# Reading a tryptophan-centred antibody epitope on a DUF1905 domain

The target is a DUF1905 domain-containing protein from an unclassified member of the Armatimonadota, and the binder is an antibody Fv. The site poses a mixed chemical problem: an exposed tryptophan on a loop, greasy strand residues to one side, and a charged helix end to the other. A binder has to bury the first two without stranding the third. Everything said here about structure and binding is computed; none of it is an experimental finding.

Target sequence: MEIPFEAVAFEWRGPAPFLFARLPEEAAAQVRAVARELSYGWGCITCTVTVGDTTVKTSLMPKDGGYLVPLKVDLQRAENLTVDSVVVGTVRLGSG

Starting binder, heavy then light chain: VH: QVQLVQSGAEVKKPGSSVKVSCKASGGSFSKYPISWVRQAPGQGLEWMGGIIVDLNYINYAQKFQGRVTITADESTSTAYMELSSLRSEDTAVYYCARDYIGGGKIDGMDIWGQGTMVTVSS VL: DIQMTQSPSTLSASVGDRVTITCRASQSIYNHLAWYQQKPGKAPKLLIYKASTLQSGVPSRFSGSGSGTEFTLTISSLQPDDFATYYCQQNLPLPETFGGGTKVEIK

Here is the predicted structure of the unmutated complex.
Amino acid sequence: MEIPFEAVAFEWRGPAPFLFARLPEEAAAQVRAVARELSYGWGCITCTVTVGDTTVKTSLMPKDGGYLVPLKVDLQRAENLTVDSVVVGTVRLGSG
Amino acid sequence: QVQLVQSGAEVKKPGSSVKVSCKASGGSFSKYPISWVRQAPGQGLEWMGGIIVDLNYINYAQKFQGRVTITADESTSTAYMELSSLRSEDTAVYYCARDYIGGGKIDGMDIWGQGTMVTVSS
Amino acid sequence: DIQMTQSPSTLSASVGDRVTITCRASQSIYNHLAWYQQKPGKAPKLLIYKASTLQSGVPSRFSGSGSGTEFTLTISSLQPDDFATYYCQQNLPLPETFGGGTKVEIK
């Protein structure tokens, strides 16, 4: 299942300087529709994220009724992502 | 390979606080959740809360909200659980555990600390 | 919060017996259930996760089944090493909750 999204990258408070993008509600709703079957741990969902020409494996993380997409350093570097970048991408659920 | 080693037993008075440590070795400490589970003598298991250090993502069981504080120090690979306003019913063995690992490879608490006995006596 | 009801509370059986322990969730938890074994003075040991996936290093006589609200742990042929207390646990949604435990005593 592939879900397109557009979101703004932000830095989340934590011990490591990671960037995240919050799935917009339309995308989050599609994830919730299948979340029961695909969730592990505290509700994370294994996925791949494609931005531009770069695809990485990661997991969606539930937060405040929605989902966060981690924007790992290798994805950041390959696609020149920084805080406040507009991220246009696709999430493919259940591919780990 | 991953090991969790906890601090030693504690005897506390009612109304005081206890802080139990859980030192991890042999793995990516910050990437997986560390959960805290307690067990009163002769009783079952009770989840208190947990943390994913990398994300400062902390969840508490409602029963302990306001009394429990879970923190971590990534530089020493150590998680902490502090329980305040202790009562006699808080007498228990307190465990830390790795709750799950990424990608759903293991979806349960597969590595446990040895447990820390906390006795609250007047 | 999801209440996990475990039965029986205590079970007496002989070596070689087939043993079944049941666990019921107060709401559907799909397959978000784990089983643990605990011996006196020791931390729990993970046996099964996702209702039916056997943890590495656990003997194949252990199996789990069920989904939704009803789950079972089966020991196909009880061994002396299997004297212990067994707990089920749901881990999604939060908070995680455990069943009350089943003490398996060898006759």

Numbering is sequential along each chain, not an antibody scheme. In the starting model, heavy-chain P33, W47, I52 and Y57 and light-chain L92 and L94 all lie against the target's W42. Heavy-chain L55 covers the target's F20 and M61, heavy-chain Y100 and D107 meet the loop at Y40 and G41, and light-chain Y30 sits over R36 and E37 on the helix. Each round below changes the incumbent, the best design so far.

## CDR-H2 and CDR-H3 over the loop and strands

Round 1 combines heavy-chain L55→I, Y57→K and G102→T with light-chain L94→F. L55 covers the target's F20 and M61; Y57 packs against W12 and W42 and hydrogen-bonds to the backbone of P62; G102 grazes Y40; L94 rests on W42. Relative to the incumbent, binding is predicted to deteriorate by a wide margin. The model finds no pose it trusts, so the new contacts can't be read. One plausible factor is lysine at 57, which swaps an aromatic ring for a charged chain among nonpolar residues.

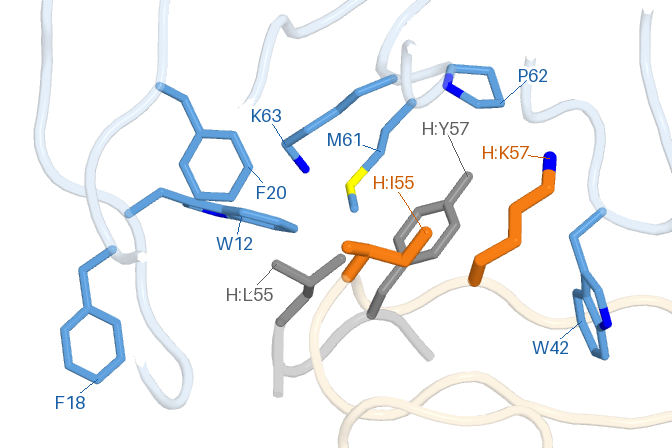
Close-up of heavy-chain L55→I and Y57→K, with old side chains gray, new ones orange, and the target's W12, F18, F20, W42, M61, P62 and K63 blue. The close-ups each come from a single predicted structure, whose polar contacts are dashed; some don't hold up in repeat predictions, and the text doesn't count them.

Round 2 returns to the starting design with heavy-chain N59→P and G104→L. N59 only brushes the target's W42, and G104 only brushes Y40. So here's the deal with this variant: it is predicted to bind the target about the same, and the incumbent stays. P59 now rests on W42, while L104 finds no lasting contact. The pose shifts, and heavy-chain Y100 and D107 lose contacts with the loop, which may offset what proline gains.

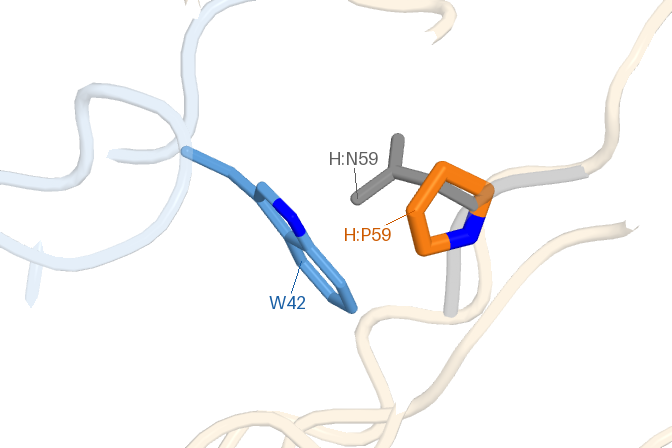
Close-up of heavy-chain N59→P beside the target's W42, with the old binder laid onto the new pose.

Round 3 puts larger side chains on heavy-chain CDR-H2 and CDR-H3: G50→L, I52→Y, D54→I and G103→L. I52 packs on the target's W42; G50 skims W42, D54 skims F18, and G103 skims Y40 and T46. As for this set, the binder is predicted to end up binding much worse. No reliable pose emerges. Added bulk at two glycines is a possible cause, but the four substitutions aren't separated.

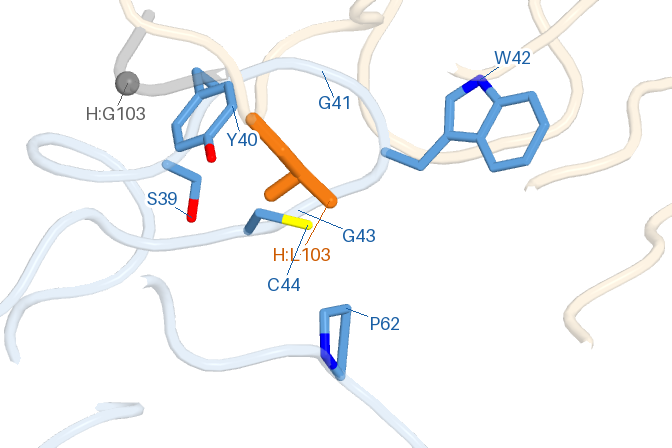
Close-up of heavy-chain G103→L, the variant laid onto the earlier design's pose, with the target's S39, Y40, G41, W42, G43, C44 and P62.

Round 4 moves beneath the loops, with heavy-chain S35→N and I51→P. Both old residues make only slight contact with the target's W42. For the binder in complex with the target, this pair is predicted to be a strongly affinity-reducing change. Again the modelled complex is too uncertain to interpret. Proline restricts the backbone, so P51 may disturb the base of CDR-H2.

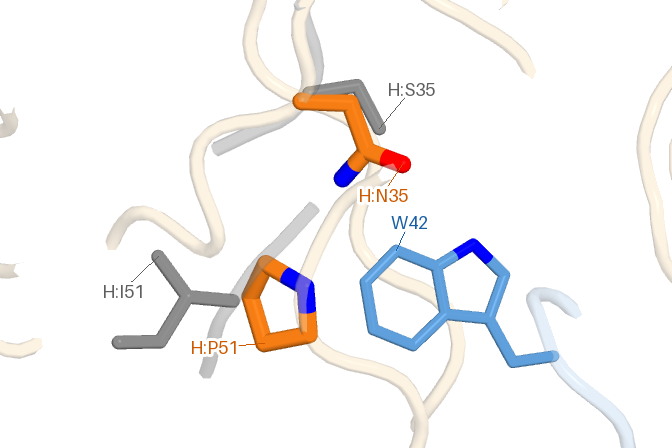
Close-up of heavy-chain S35→N and I51→P near the target's W42, the variant laid onto the earlier design's pose.

## CDR-L3 and the heavy-chain contacts around W42

Round 5 pairs heavy-chain V53→L with light-chain E96→R. V53 has no lasting target contact, while E96 hydrogen-bonds to the target's W42. As a variant of the incumbent, this one is predicted to be a weaker binder of the target. Its contacts can't be assigned with confidence. The charge reversal at 96, where an acid had been bonded to W42, is a reasonable suspect.

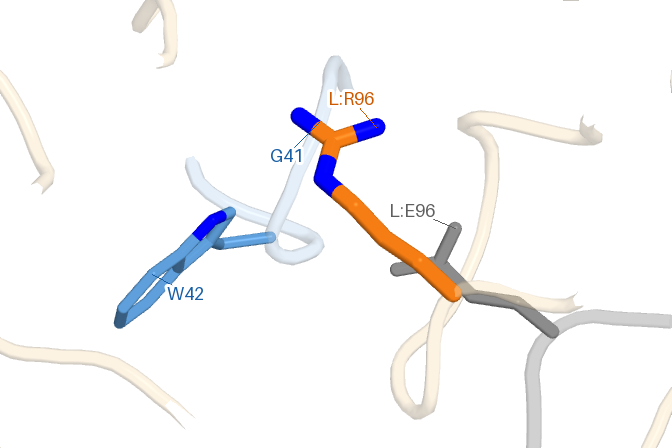
Close-up of light-chain E96→R with the target's G41 and W42.

Round 6 joins heavy-chain G50→D to light-chain L94→F. G50 lightly meets the target's W42, and L94 packs on it. Relative to the incumbent, binding is predicted to deteriorate greatly. The placement of the binder is left unresolved. Aspartate may be costly at 50, since it brings both charge and bulk close to an aromatic ring.

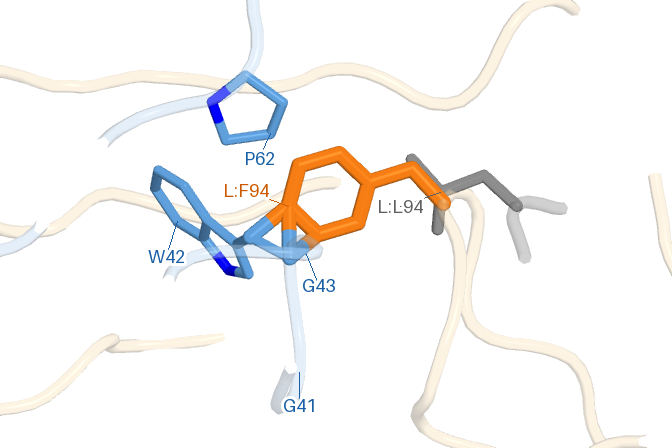
Close-up of light-chain L94→F with the target's G41, W42, G43 and P62.

Round 7 changes four heavy-chain positions: N56→G, Y57→F, D99→H and K105→R. N56 grazes the target's R13, Y57 has the contacts given in round 1, D99 grazes W42, and K105 touches nothing steadily. So here's the deal with this variant: it is predicted to bind the target better, and it becomes the incumbent with all four substitutions. F57 gives up the hydrogen bond to P62 but lies against W42, M61 and P62. H99 now packs on W42 and R105 on Y40. The pose shifts: Y100 leaves the loop, and I106 takes its place, pairing backbone to backbone with Y40. The likely theme is more ring and nonpolar contact, though no single change can be credited.

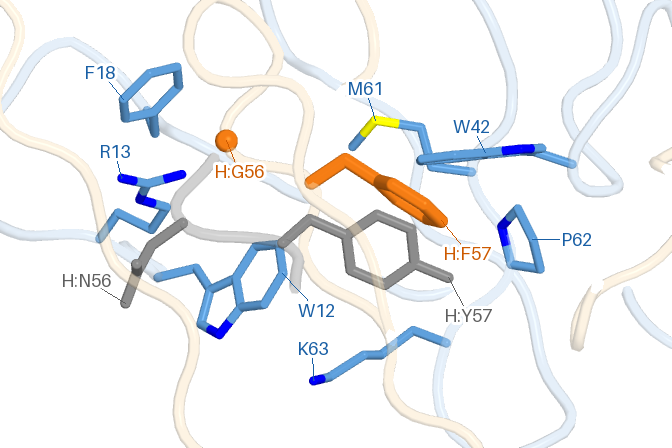
Close-up of heavy-chain Y57→F and N56→G with the target's W12, R13, F18, W42, M61, P62 and K63.

Round 8 tests heavy-chain L55→I with light-chain L94→Q. In the new incumbent, L55 packs on the target's M61 and L94 on W42. As for this pair, the binder is predicted to end up binding far worse. The model offers no dependable geometry. Glutamine puts a polar group where a greasy one had faced tryptophan, which may explain part of the loss.

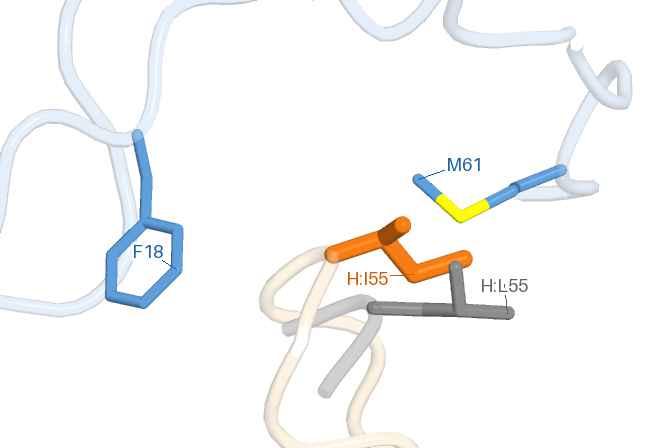
Close-up of heavy-chain L55→I with the target's F18 and M61.

Round 9 rebuilds more of the heavy chain: P33→K, I52→V, V53→Y and L55→F. P33 and I52 pack on the target's W42, L55 packs on M61, and V53 skims F18. For the binder in complex with the target, this is predicted to be a severely affinity-reducing change. The interface can't be modelled convincingly. Lysine at 33 would trade a compact nonpolar contact for a charged chain, one possible reason among several.

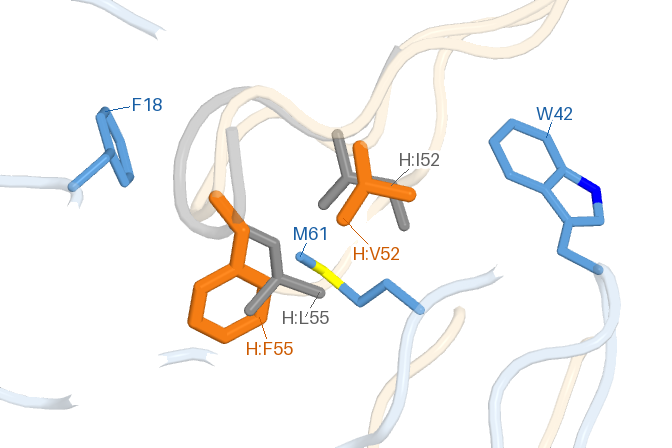
Close-up of heavy-chain L55→F and I52→V, the variant laid onto the earlier design's pose, with the target's F18, W42 and M61.

## The light-chain face at R36 and its neighbours

Round 10 combines heavy-chain I101→M with light-chain P93→L. I101 has no steady target contact; P93 grazes the target's W42 and G43. As a variant of the incumbent, this one is predicted to be a much stronger binder of the target, and both substitutions carry forward. L93 now packs on R36, perhaps using the hydrocarbon part of that arginine. M101 still touches nothing, so the contacts don't show what it adds. Elsewhere, the side chain of heavy-chain N59 bonds to the backbone of P62, while the backbones of heavy-chain I58 and light-chain L92 bond to K63 and S39.

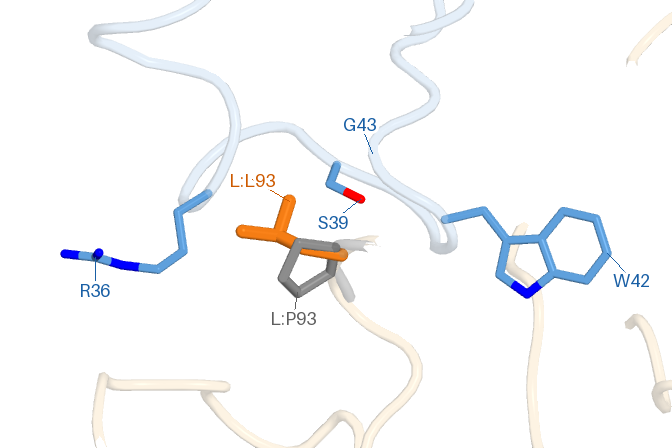
Close-up of light-chain P93→L with the target's R36, S39, W42 and G43.

Round 11 takes heavy-chain G50→T, G56→V and G104→A together with light-chain L93→V. The glycines make only light contact: G50 with the target's W42, G56 with W12, F18 and F20, and G104 with Y40. L93 packs on R36. Relative to the incumbent, binding is predicted to deteriorate heavily. The resulting arrangement is too doubtful to describe. Side chains at 50 and 56 may crowd the site, and valine at 93 is shorter than leucine.

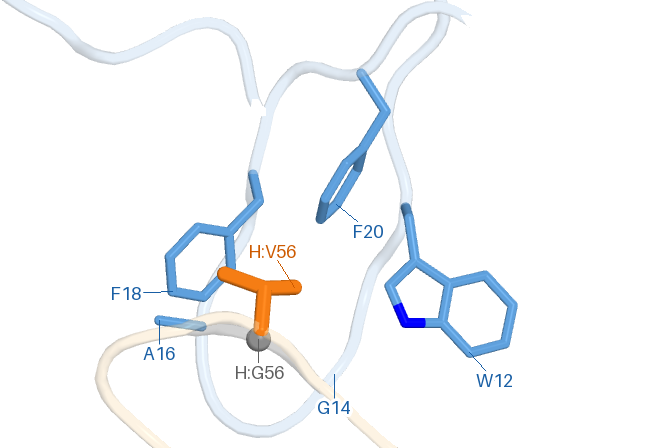
Close-up of heavy-chain G56→V, the variant laid onto the earlier design's pose, with the target's W12, G14, A16, F18 and F20.

Round 12 tries heavy-chain H99→F and I106→M with light-chain L93→W and L94→M. H99 and L94 pack on the target's W42, L93 on R36, and I106 on Y40, G41 and W42 with its backbone pairing to Y40. So here's the deal with this variant: it is predicted to bind the target worse. F99, M106 and M94 keep the old contacts, and W93 spreads over A35, R36 and G43. But light-chain Q27 loses its packing and hydrogen bond with R36, and L92 leaves R36 too. The bulk of W93 may be what displaces them.

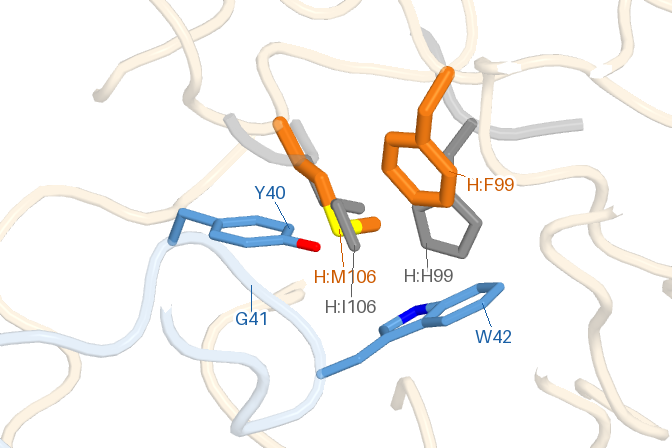
Close-up of heavy-chain I106→M and H99→F with the target's Y40, G41 and W42.

Round 13 makes two light-chain substitutions, L94→M and E96→Y. L94 packs on the target's W42; E96 both packs on it and hydrogen-bonds to it. As for this pair, the binder is predicted to end up binding far worse. No credible pose is available. M94 held its W42 contact in round 12, so losing the acid at 96 looks the likelier problem, though it isn't isolated.

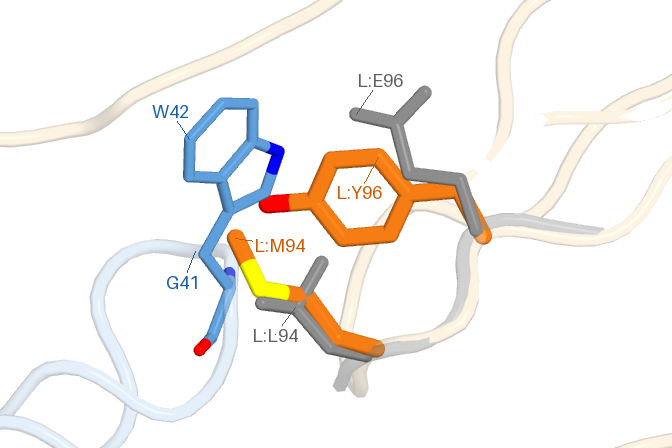
Close-up of light-chain E96→Y and L94→M, the variant laid onto the earlier design's pose, with the target's G41 and W42.

Round 14 brings heavy-chain G56→W and I106→M together with light-chain S28→Y and L93→T. G56 skims the target's W12, F18 and F20, S28 skims R36, and I106 and L93 have the contacts given in round 12. For the binder in complex with the target, this is predicted to be an affinity-reducing change. W56 gains contacts with G14, P15 and F18 and bonds to the backbone of R13; Y28 bonds to R36 through its own backbone. M106 matches I106, but T93 merely grazes its surroundings. The hydrogen bonds from I58 and N59 disappear, as does V53's packing on P15, possibly because tryptophan needs so much more room than glycine.

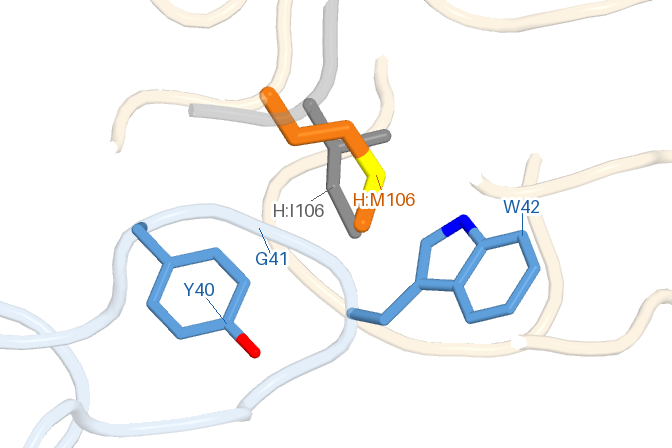
Close-up of heavy-chain I106→M with the target's Y40, G41 and W42.

## CDR-H2 and CDR-L3 together

Round 15 changes heavy-chain I52→W, V53→L and D107→N with light-chain E96→D. I52 packs on the target's W42, V53 on P15, and E96 packs on and bonds to W42; D107 has no steady contact. As a variant of the incumbent, this one is predicted to be a stronger binder of the target, and all four substitutions carry forward. W52 now packs on Y40, L53 stays on P15, and D96 keeps the hydrogen bond to W42. N107 remains idle. The larger aromatic surface at 52 may help, but the set isn't separated.

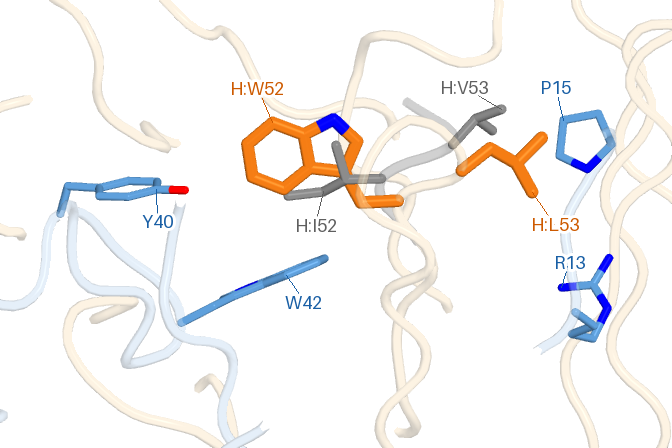
Close-up of heavy-chain V53→L and I52→W with the target's R13, P15, Y40 and W42.

Round 16 combines heavy-chain I58→D and H99→V with light-chain Q27→W and L94→Y. I58 packs on the target's W12 and its backbone bonds to K63; H99 and L94 pack on W42; Q27 packs on and bonds to R36. Relative to the incumbent, binding is predicted to deteriorate sharply. D58 gains a salt bridge with K63 but loses W12, and W27 loses the hydrogen bond to R36. V99 stays on W42, and Y94 adds P62. The new charge pair may not repay the lost nonpolar contact.

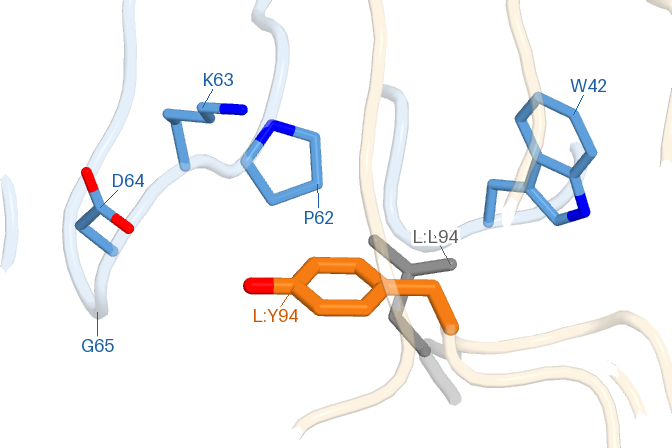
Close-up of light-chain L94→Y with the target's W42, P62, K63, D64 and G65.

Round 17 tests heavy-chain L55→Q and I58→K with light-chain L92→F and L94→V. L55 packs on the target's M61, I58 has the contacts given in round 16, L92 meets R36 and S39 and pairs through its backbone with W42 and G43, and L94 packs on W42. So here's the deal with this variant: it is predicted to bind the target much worse. Q55, F92 and V94 keep their partners, but K58 loses W12, and light-chain Q27 and L93 no longer pack on R36. Lysine at 58 also places like charge near K63, a plausible penalty.

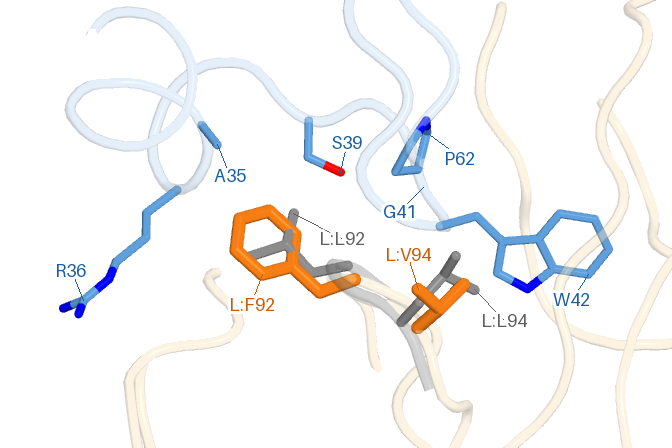
Close-up of light-chain L92→F and L94→V with the target's A35, R36, S39, G41, W42 and P62.

The overall best design is therefore the round 15 incumbent, predicted to bind far better than the start.

Final binder, heavy then light chain: VH: QVQLVQSGAEVKKPGSSVKVSCKASGGSFSKYPISWVRQAPGQGLEWMGGIWLDLGFINYAQKFQGRVTITADESTSTAYMELSSLRSEDTAVYYCARHYMGGGRINGMDIWGQGTMVTVSS VL: DIQMTQSPSTLSASVGDRVTITCRASQSIYNHLAWYQQKPGKAPKLLIYKASTLQSGVPSRFSGSGSGTEFTLTISSLQPDDFATYYCQQNLLLPDTFGGGTKVEIK

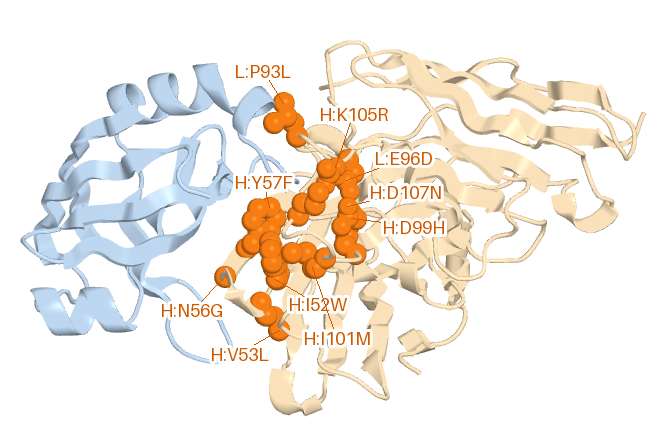
The whole final complex, target pale blue and binder pale orange, with the side chains that differ from the start as orange spheres.

## What this target wants from a binder

The predictions favor enclosing the target's W42 from both chains. Heavy-chain P33, W47, F57, H99 and I106 and light-chain L94 do this in the final model. Position 57 appears to want an aromatic ring without needing tyrosine's hydroxyl. At light-chain 94, none of the five replacements tried is carried forward, so leucine is the safe choice, though every one was tested in company.

Around that core, the predictions favor nonpolar side chains at heavy-chain 55 and 58, facing the target's M61 and W12. Both charged replacements at 58 come with large predicted losses. W52 and R105 cover Y40, and L53 covers P15; L53 also appeared in a losing pair, so its own value is unsettled.

On the light chain, the predictions favor leucine at 93 over valine, threonine or tryptophan, with Q27 and Y30 also engaging the helix end. An acid at 96, bonded to W42, looks preferable to arginine or tyrosine.

What to avoid, with the same caution about grouped substitutions, is any side chain at heavy-chain 50, bulk at heavy-chain 56, and charge set against the nonpolar surface.